A phenylalanine in a loop of the DUF4183 domain-containing protein lies at the heart of this binding site, with further aromatic side chains on nearby strands and a helix.

Target: MAYVKDYDLYIRQKVGPSLPGTGLGNVTLEILGGADGINKIFQLSAPANFLQLYKNGLFMTPGPDYDYVFDGSTITFNEPPGAGAVITALCWRV

Starting minibinder: SREMMKFQQFLSRRLRAYALAHSDDRGLERDVLAIMREARRRYGSEVSDEMFESIRQGNLIMLRPYFAQ

Modelled complex:
Amino acid sequence: MAYVKDYDLYIRQKVGPSLPGTGLGNVTLEILGGADGINKIFQLSAPANFLQLYKNGLFMTPGPDYDYVFDGSTITFNEPPGAGAVITALCWRV
Amino acid sequence: SREMMKFQQFLSRRLRAYALAHSDDRGLERDVLAIMREARRRYGSEVSDEMFESIRQGNLIMLRPYFAQ
């Protein structure tokens, strides 16, 4: 992926720090650490009502028969993401 | 909720298919809106107008760099 490092910077610049009542106030983007080819379990910084999850910019599909399961705060991939994968979570919170 | 999971499943699969089927971002806003309206029509009983708009903007942010060559 030609944009792995630039993609992280781009996302942070577009979303910026979350501020109450402005722009994407109830939607945040998080980059999750811990992708090492072994670890399947990733945590959000806070519980979320809605999650869209991305691996290296590709949409992941929730469900035990798909890519991951999500219980409101914990993401468990069915297959561990490879080392160096960029895991990004788009989160809606009340 | 199970309805929200179906919304997420439909939306993620359709946006992935969209990204793979297109080589540039012409019509991206229109097409993402259409996909999201269909997702909400099918499974969006818990998706408010505010939530819809916030998710739509987030999706555009995530998709635009995908078409950068």

That phenylalanine is target F59, and the binder meets the site with helices 1 and 3. All structures and outcomes here are computed, not measured. Each mutant is compared with the template, the best design so far, and its substitutions are kept only if it becomes the new template. Substitutions always refer to the binder.

## Mutant 1

In S12R/M51F/I61K, the original serine hydrogen-bonds to target T61, the methionine rests on target F50 and W92, and the isoleucine on target Y10 and K14. In summary, the prediction is a large setback. No reliable pose emerges. Arginine may crowd T61, or lysine repel K14, but the effects cannot be separated.

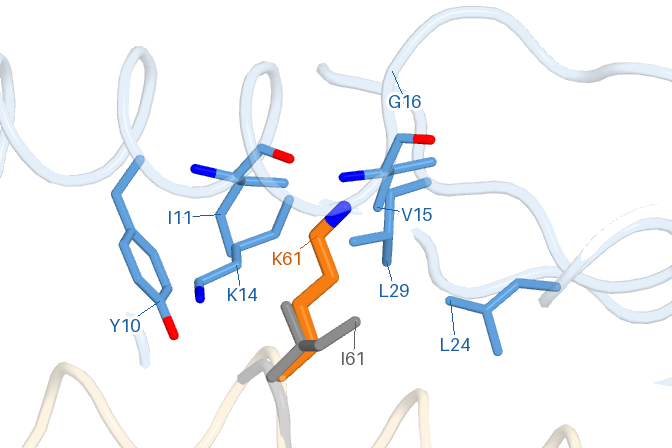
I61K, overlaid on the earlier pose near target Y10, I11 and K14, with the old side chain gray, the new orange and the target blue. The close-ups each come from a single predicted structure, whose polar contacts are dashed; the text follows the consensus of the predictions, so the two can differ.

## Mutant 2

Q9Y/R16Y/E50R/G58V replaces a glutamine against target T61 and P62, an arginine bonded to target D67 and the F59 backbone, a glutamate on target W92 and a glycine grazing target L24 and L90. Predicted binding trails the template's badly. The complex cannot be placed with confidence; losing the salt bridge to D67 is one plausible cause.

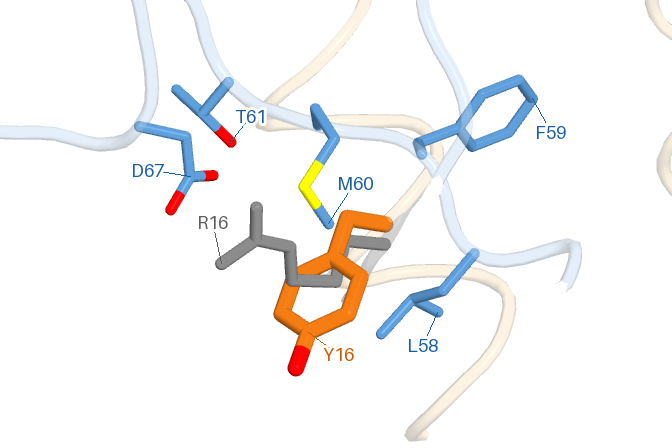
R16Y beside target F59, T61 and D67.

## Mutant 3

Binder L15 leans on target F59. If it takes on L15M, engagement will likely be preserved. Methionine covers the same ring, suggesting that either hydrophobic chain serves. The template stays.

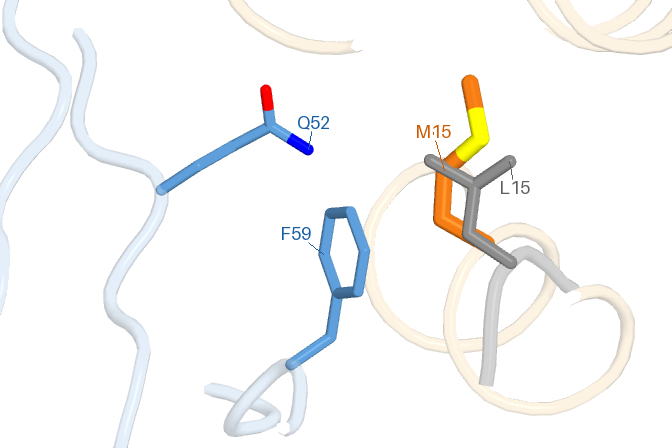
L15M beside target Q52 and F59.

## Mutant 4

In Q8N/L15I/M51F, the glutamine touches target F50 and P62 and hydrogen-bonds to the target's L51 backbone. The leucine contacts target F59, and the methionine target F50 and W92. The computed call is strongly favorable, making this the template. All three keep their partners, while binder Q9 gains target Y66. Phenylalanine may fit its aromatic neighbors better, and asparagine makes the same bond with a less flexible chain, though neither is tested alone.

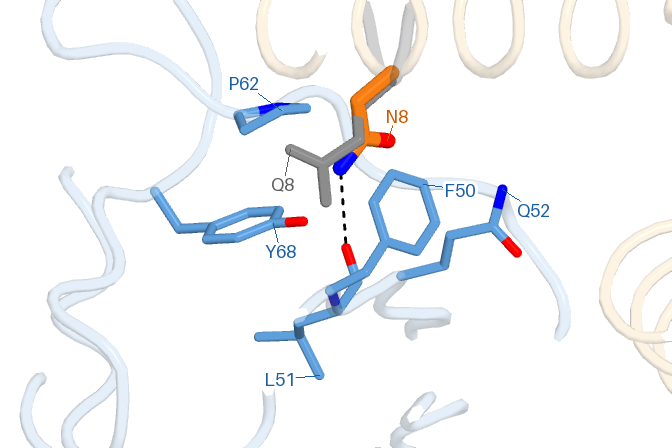
Q8N among target F50, L51 and P62.

## Mutant 5

N8H replaces the asparagine that touches target F50 and P62 and bonds to the L51 backbone. By the model's reckoning, this is a far weaker binder. Histidine keeps those contacts and adds target F59, so contacts explain little. Its ring may be too bulky here.

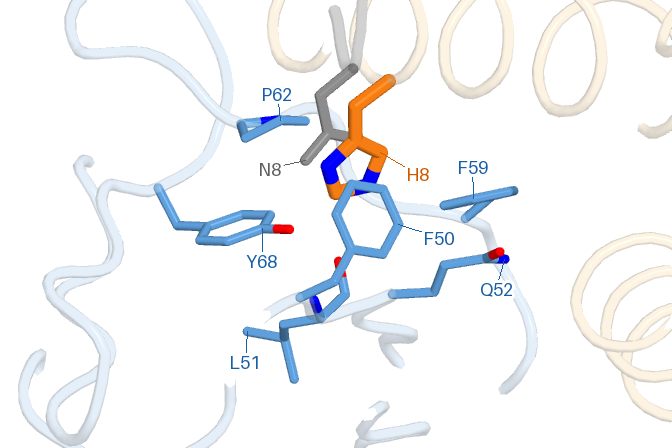
N8H among target F50, L51, F59 and P62.

## Mutant 6

F7M/Q9Y/G58Q/P65V alters a phenylalanine on target F50, the glutamine on target T61, P62 and Y66, the glycine near target L90 and a proline on target Y3 and Y10. The predicted result is a large setback. The pose shifts, and glutamine at 58 reaches target L29 and L90, but the other three positions largely disengage, probably outweighing that gain.

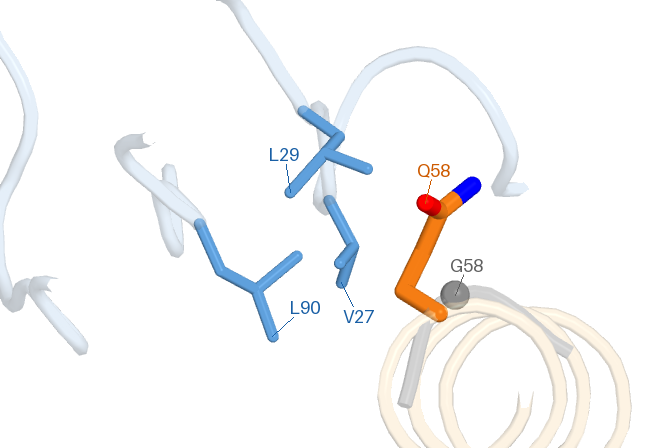
G58Q near target V27, L29 and L90, with the old binder overlaid on the new pose.

## Mutant 7

Q9K/S12N/I15L changes the glutamine bonded to the target's P62 backbone, the serine bonded to target T61 and the isoleucine on target F59. Modelled binding falls short of the template's. Lysine loses P62, asparagine bonds to target Q52 instead of T61, and leucine keeps F59. A looser hold on the target loop is the likely cost.

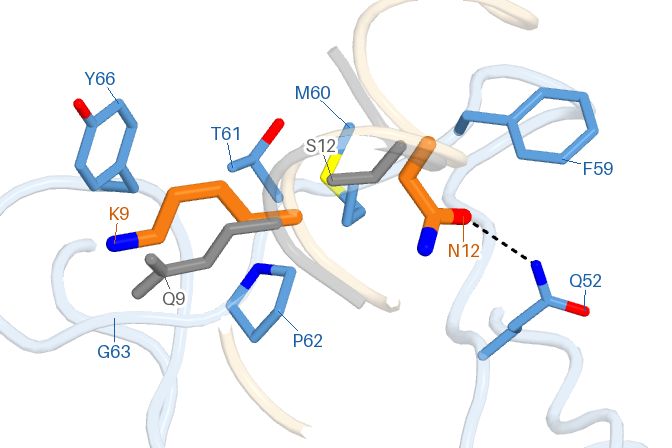
S12N and Q9K near target Q52, T61, P62 and Y66.

## Mutant 8

Binder N59 hydrogen-bonds to target Q52 and Y54. With N59T, engagement is expected to be enhanced, and this becomes the template. Threonine keeps only the Q52 bond, but binder S54 now bonds to target W92 and binder I55 settles against it. The compact side chain may let helix 3 sit better on the target's strands.

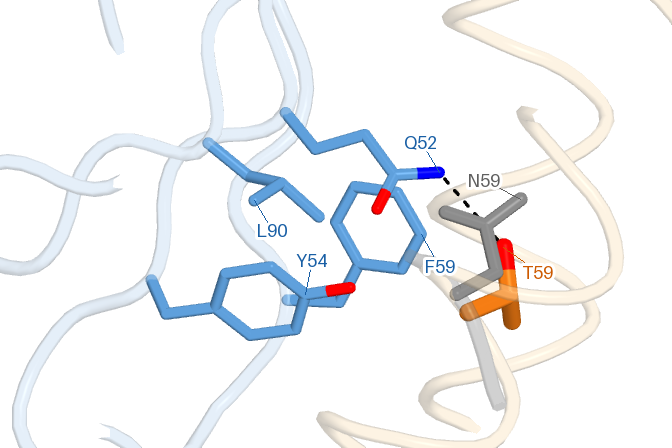
N59T beside target Q52 and Y54.

## Mutant 9

N8S/F51Y/I55V/A68L replaces the asparagine bonded to the target's L51 backbone, two residues covering target F50 and W92, and an alanine with no lasting contact. The prediction is strongly unfavorable. Serine and tyrosine both bond to target Q52, and leucine grazes target Y3. However, the L51 bond disappears, and binder positions 7, 8 and 55 all leave F50. The new polar contacts apparently cannot make up for this.

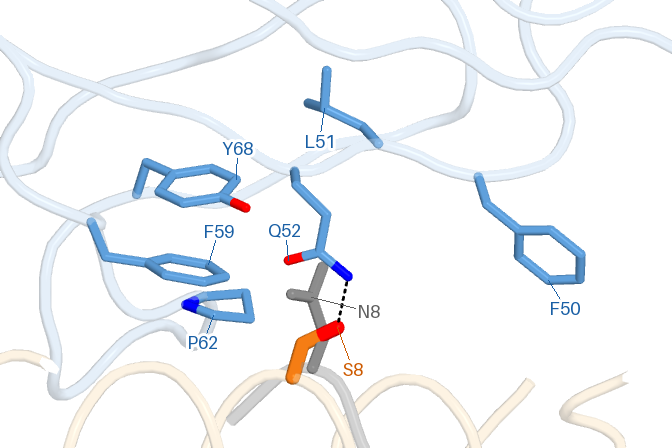
N8S near target F50, L51, Q52 and P62.

## Mutant 10

In S12T/I15L/I61L/P65A, the serine touches target F59 and T61, and I15 touches F59. Binder I61 only skims the target around Y10, while the proline rests on target Y7, Y10 and I11. The model rates this a stronger binder, so it becomes the template. Threonine keeps the T61 bond, alanine keeps Y10 and I11, and L61 remains peripheral. Binder R16 and L63 join L15 on target F59. Fuller burial of that ring may help, but no single substitution can be credited.

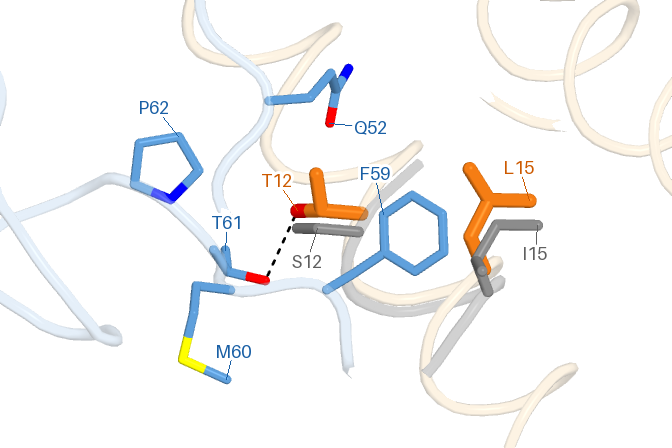
S12T and I15L near target F59 and T61.

## Mutant 11

Q9Y alone replaces the glutamine that touches target T61, P62 and Y66 and bonds to the P62 backbone. The computed verdict is a large setback. Tyrosine bonds to target Y66 but loses P62, and binder T12 loses target T61. The ring seems to disrupt the fit along this loop, which may also have hurt mutants 2 and 6.

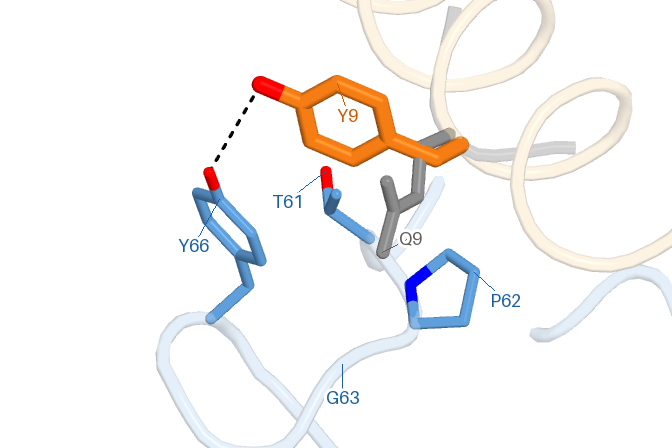
Q9Y beside target T61, P62 and Y66.

## Mutant 12

R16F/F51Y/L63V/Q69L replaces the arginine bonded to target F59, T61 and D67, the phenylalanine on target F50 and W92, a leucine on target F59 and a glutamine on target Y7. Predicted binding lags far behind the template's. No dependable pose is found. As in mutant 2, an aromatic at 16 cannot form the salt bridge, though the other substitutions may contribute.

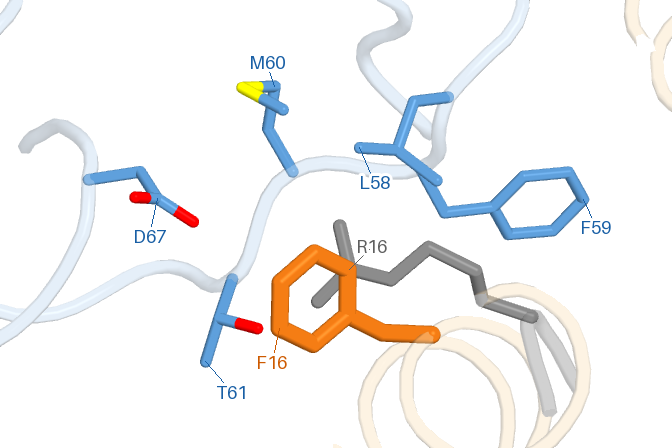
R16F beside target F59, T61 and D67.

## Mutant 13

Binder M5 touches target P62, R16 bonds to target F59, T61 and D67, M62 nestles among target I11, Y54 and T88, and A65 meets target Y10 and I11. With M5F/R16K/M62R/A65E, engagement will likely be impaired. Phenylalanine adds target G63, and lysine keeps the salt bridge but neither hydrogen bond. Arginine loses I11 and T88, and glutamate disengages. Charge probably suits those last two, largely nonpolar, spots poorly.

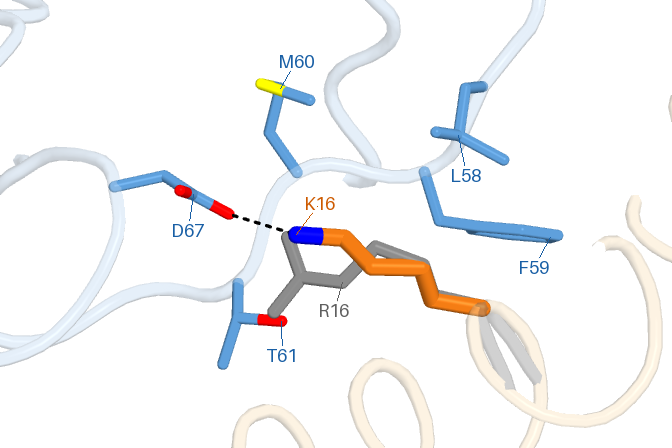
R16K near target L58, F59 and D67, with the old binder overlaid on the new pose.

## Mutant 14

E50D/I55T/A65F changes a glutamate on target L24, the isoleucine on target F50 and W92, and the alanine on target Y10 and I11. The modelled effect is strongly unfavorable. Aspartate and threonine hardly reach the target. Phenylalanine keeps alanine's partners, but binder M62 loses target I11. Lost hydrophobic cover at 55, as in mutant 9, and crowding at 65 are both plausible causes.

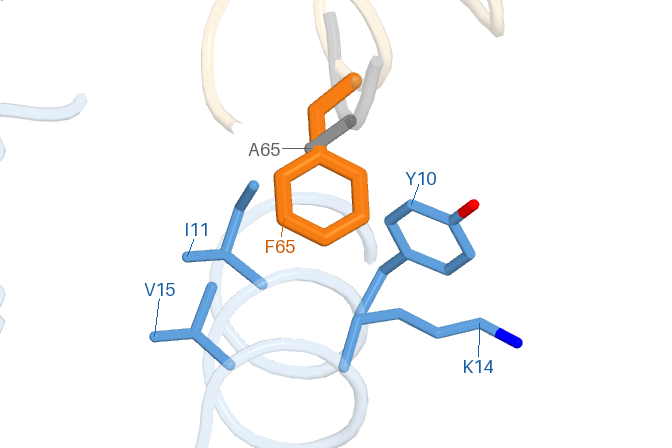
A65F beside target Y10 and I11.

## Mutant 15

In A19G/R64I/A68I, binder A19 grazes target L58, R64 grazes target Y10, and A68 rests on Y10. The model judges this a weaker binder. Glycine makes no lasting contact, and both isoleucines only brush the target. Binder M62 and A65 lose their contacts with the target helix, suggesting that the end of helix 3 is displaced. Glycine may also destabilize helix 1.

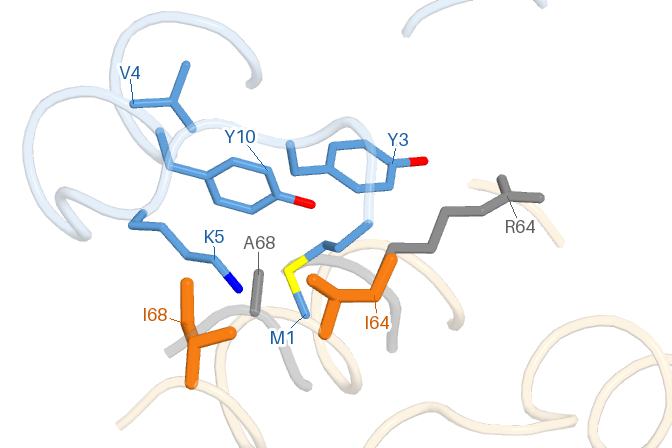
R64I and A68I near target M1, Y3 and Y10.

## Mutant 16

F7W/L15R/L20F/M62F replaces hydrophobic residues lying on target F50, F59, L58 and the I11/Y54/T88 pocket, respectively. The predicted outcome is a large setback, with no trustworthy pose. Three larger side chains and a charge beside F59 may be more than the interface can accommodate.

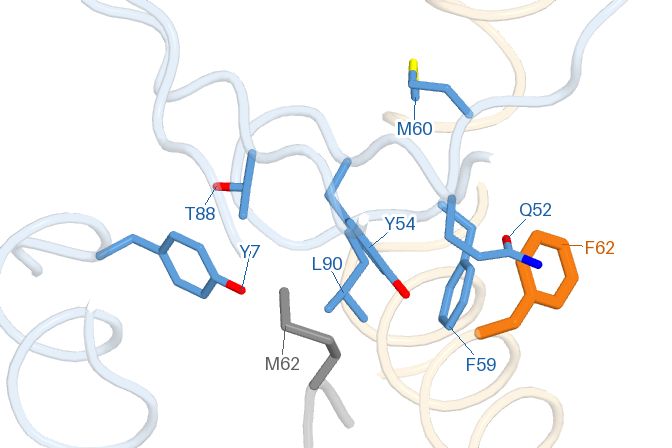
M62F, overlaid on the earlier pose near target Y7, Y54 and T88.

## What the target wants

The best design is mutant 10, which carries Q8N/S12T/M51F/N59T/I61L/P65A. It has a confidently modelled interface and is predicted to bind far better than the start.

Final sequence: SREMMKFNQFLTRRLRAYALAHSDDRGLERDVLAIMREARRRYGSEVSDEFFESIRQGTLLMLRAYFAQ

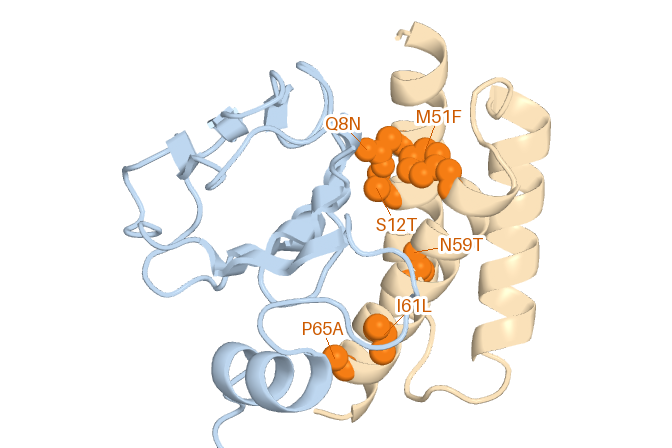
The final complex, with the target pale blue, the binder pale orange and side chains that differ from the start as orange spheres.

The predictions favor hydrophobic cover for the target's aromatics: binder F7, F51 and I55 on target F50, the latter two also on W92, and binder L15 and L63 on target F59. Position 15 accepts methionine, and isoleucine also appears in a favored design. Binder M62 and a small A65 meet the target helix around I11.

On the polar side, the predictions favor binder N8 against the target's L51 backbone, Q9 against its P62 backbone, a small hydroxyl at 12 for target T61, and R16 for target D67 and the neighboring loop. Threonine is preferred to asparagine at binder position 59.

The clearest things to avoid are histidine at 8 and tyrosine at 9, each tested alone. Evidence from combined substitutions also argues against replacing R16, shrinking I55, or putting charge or extra bulk at 62 and 65.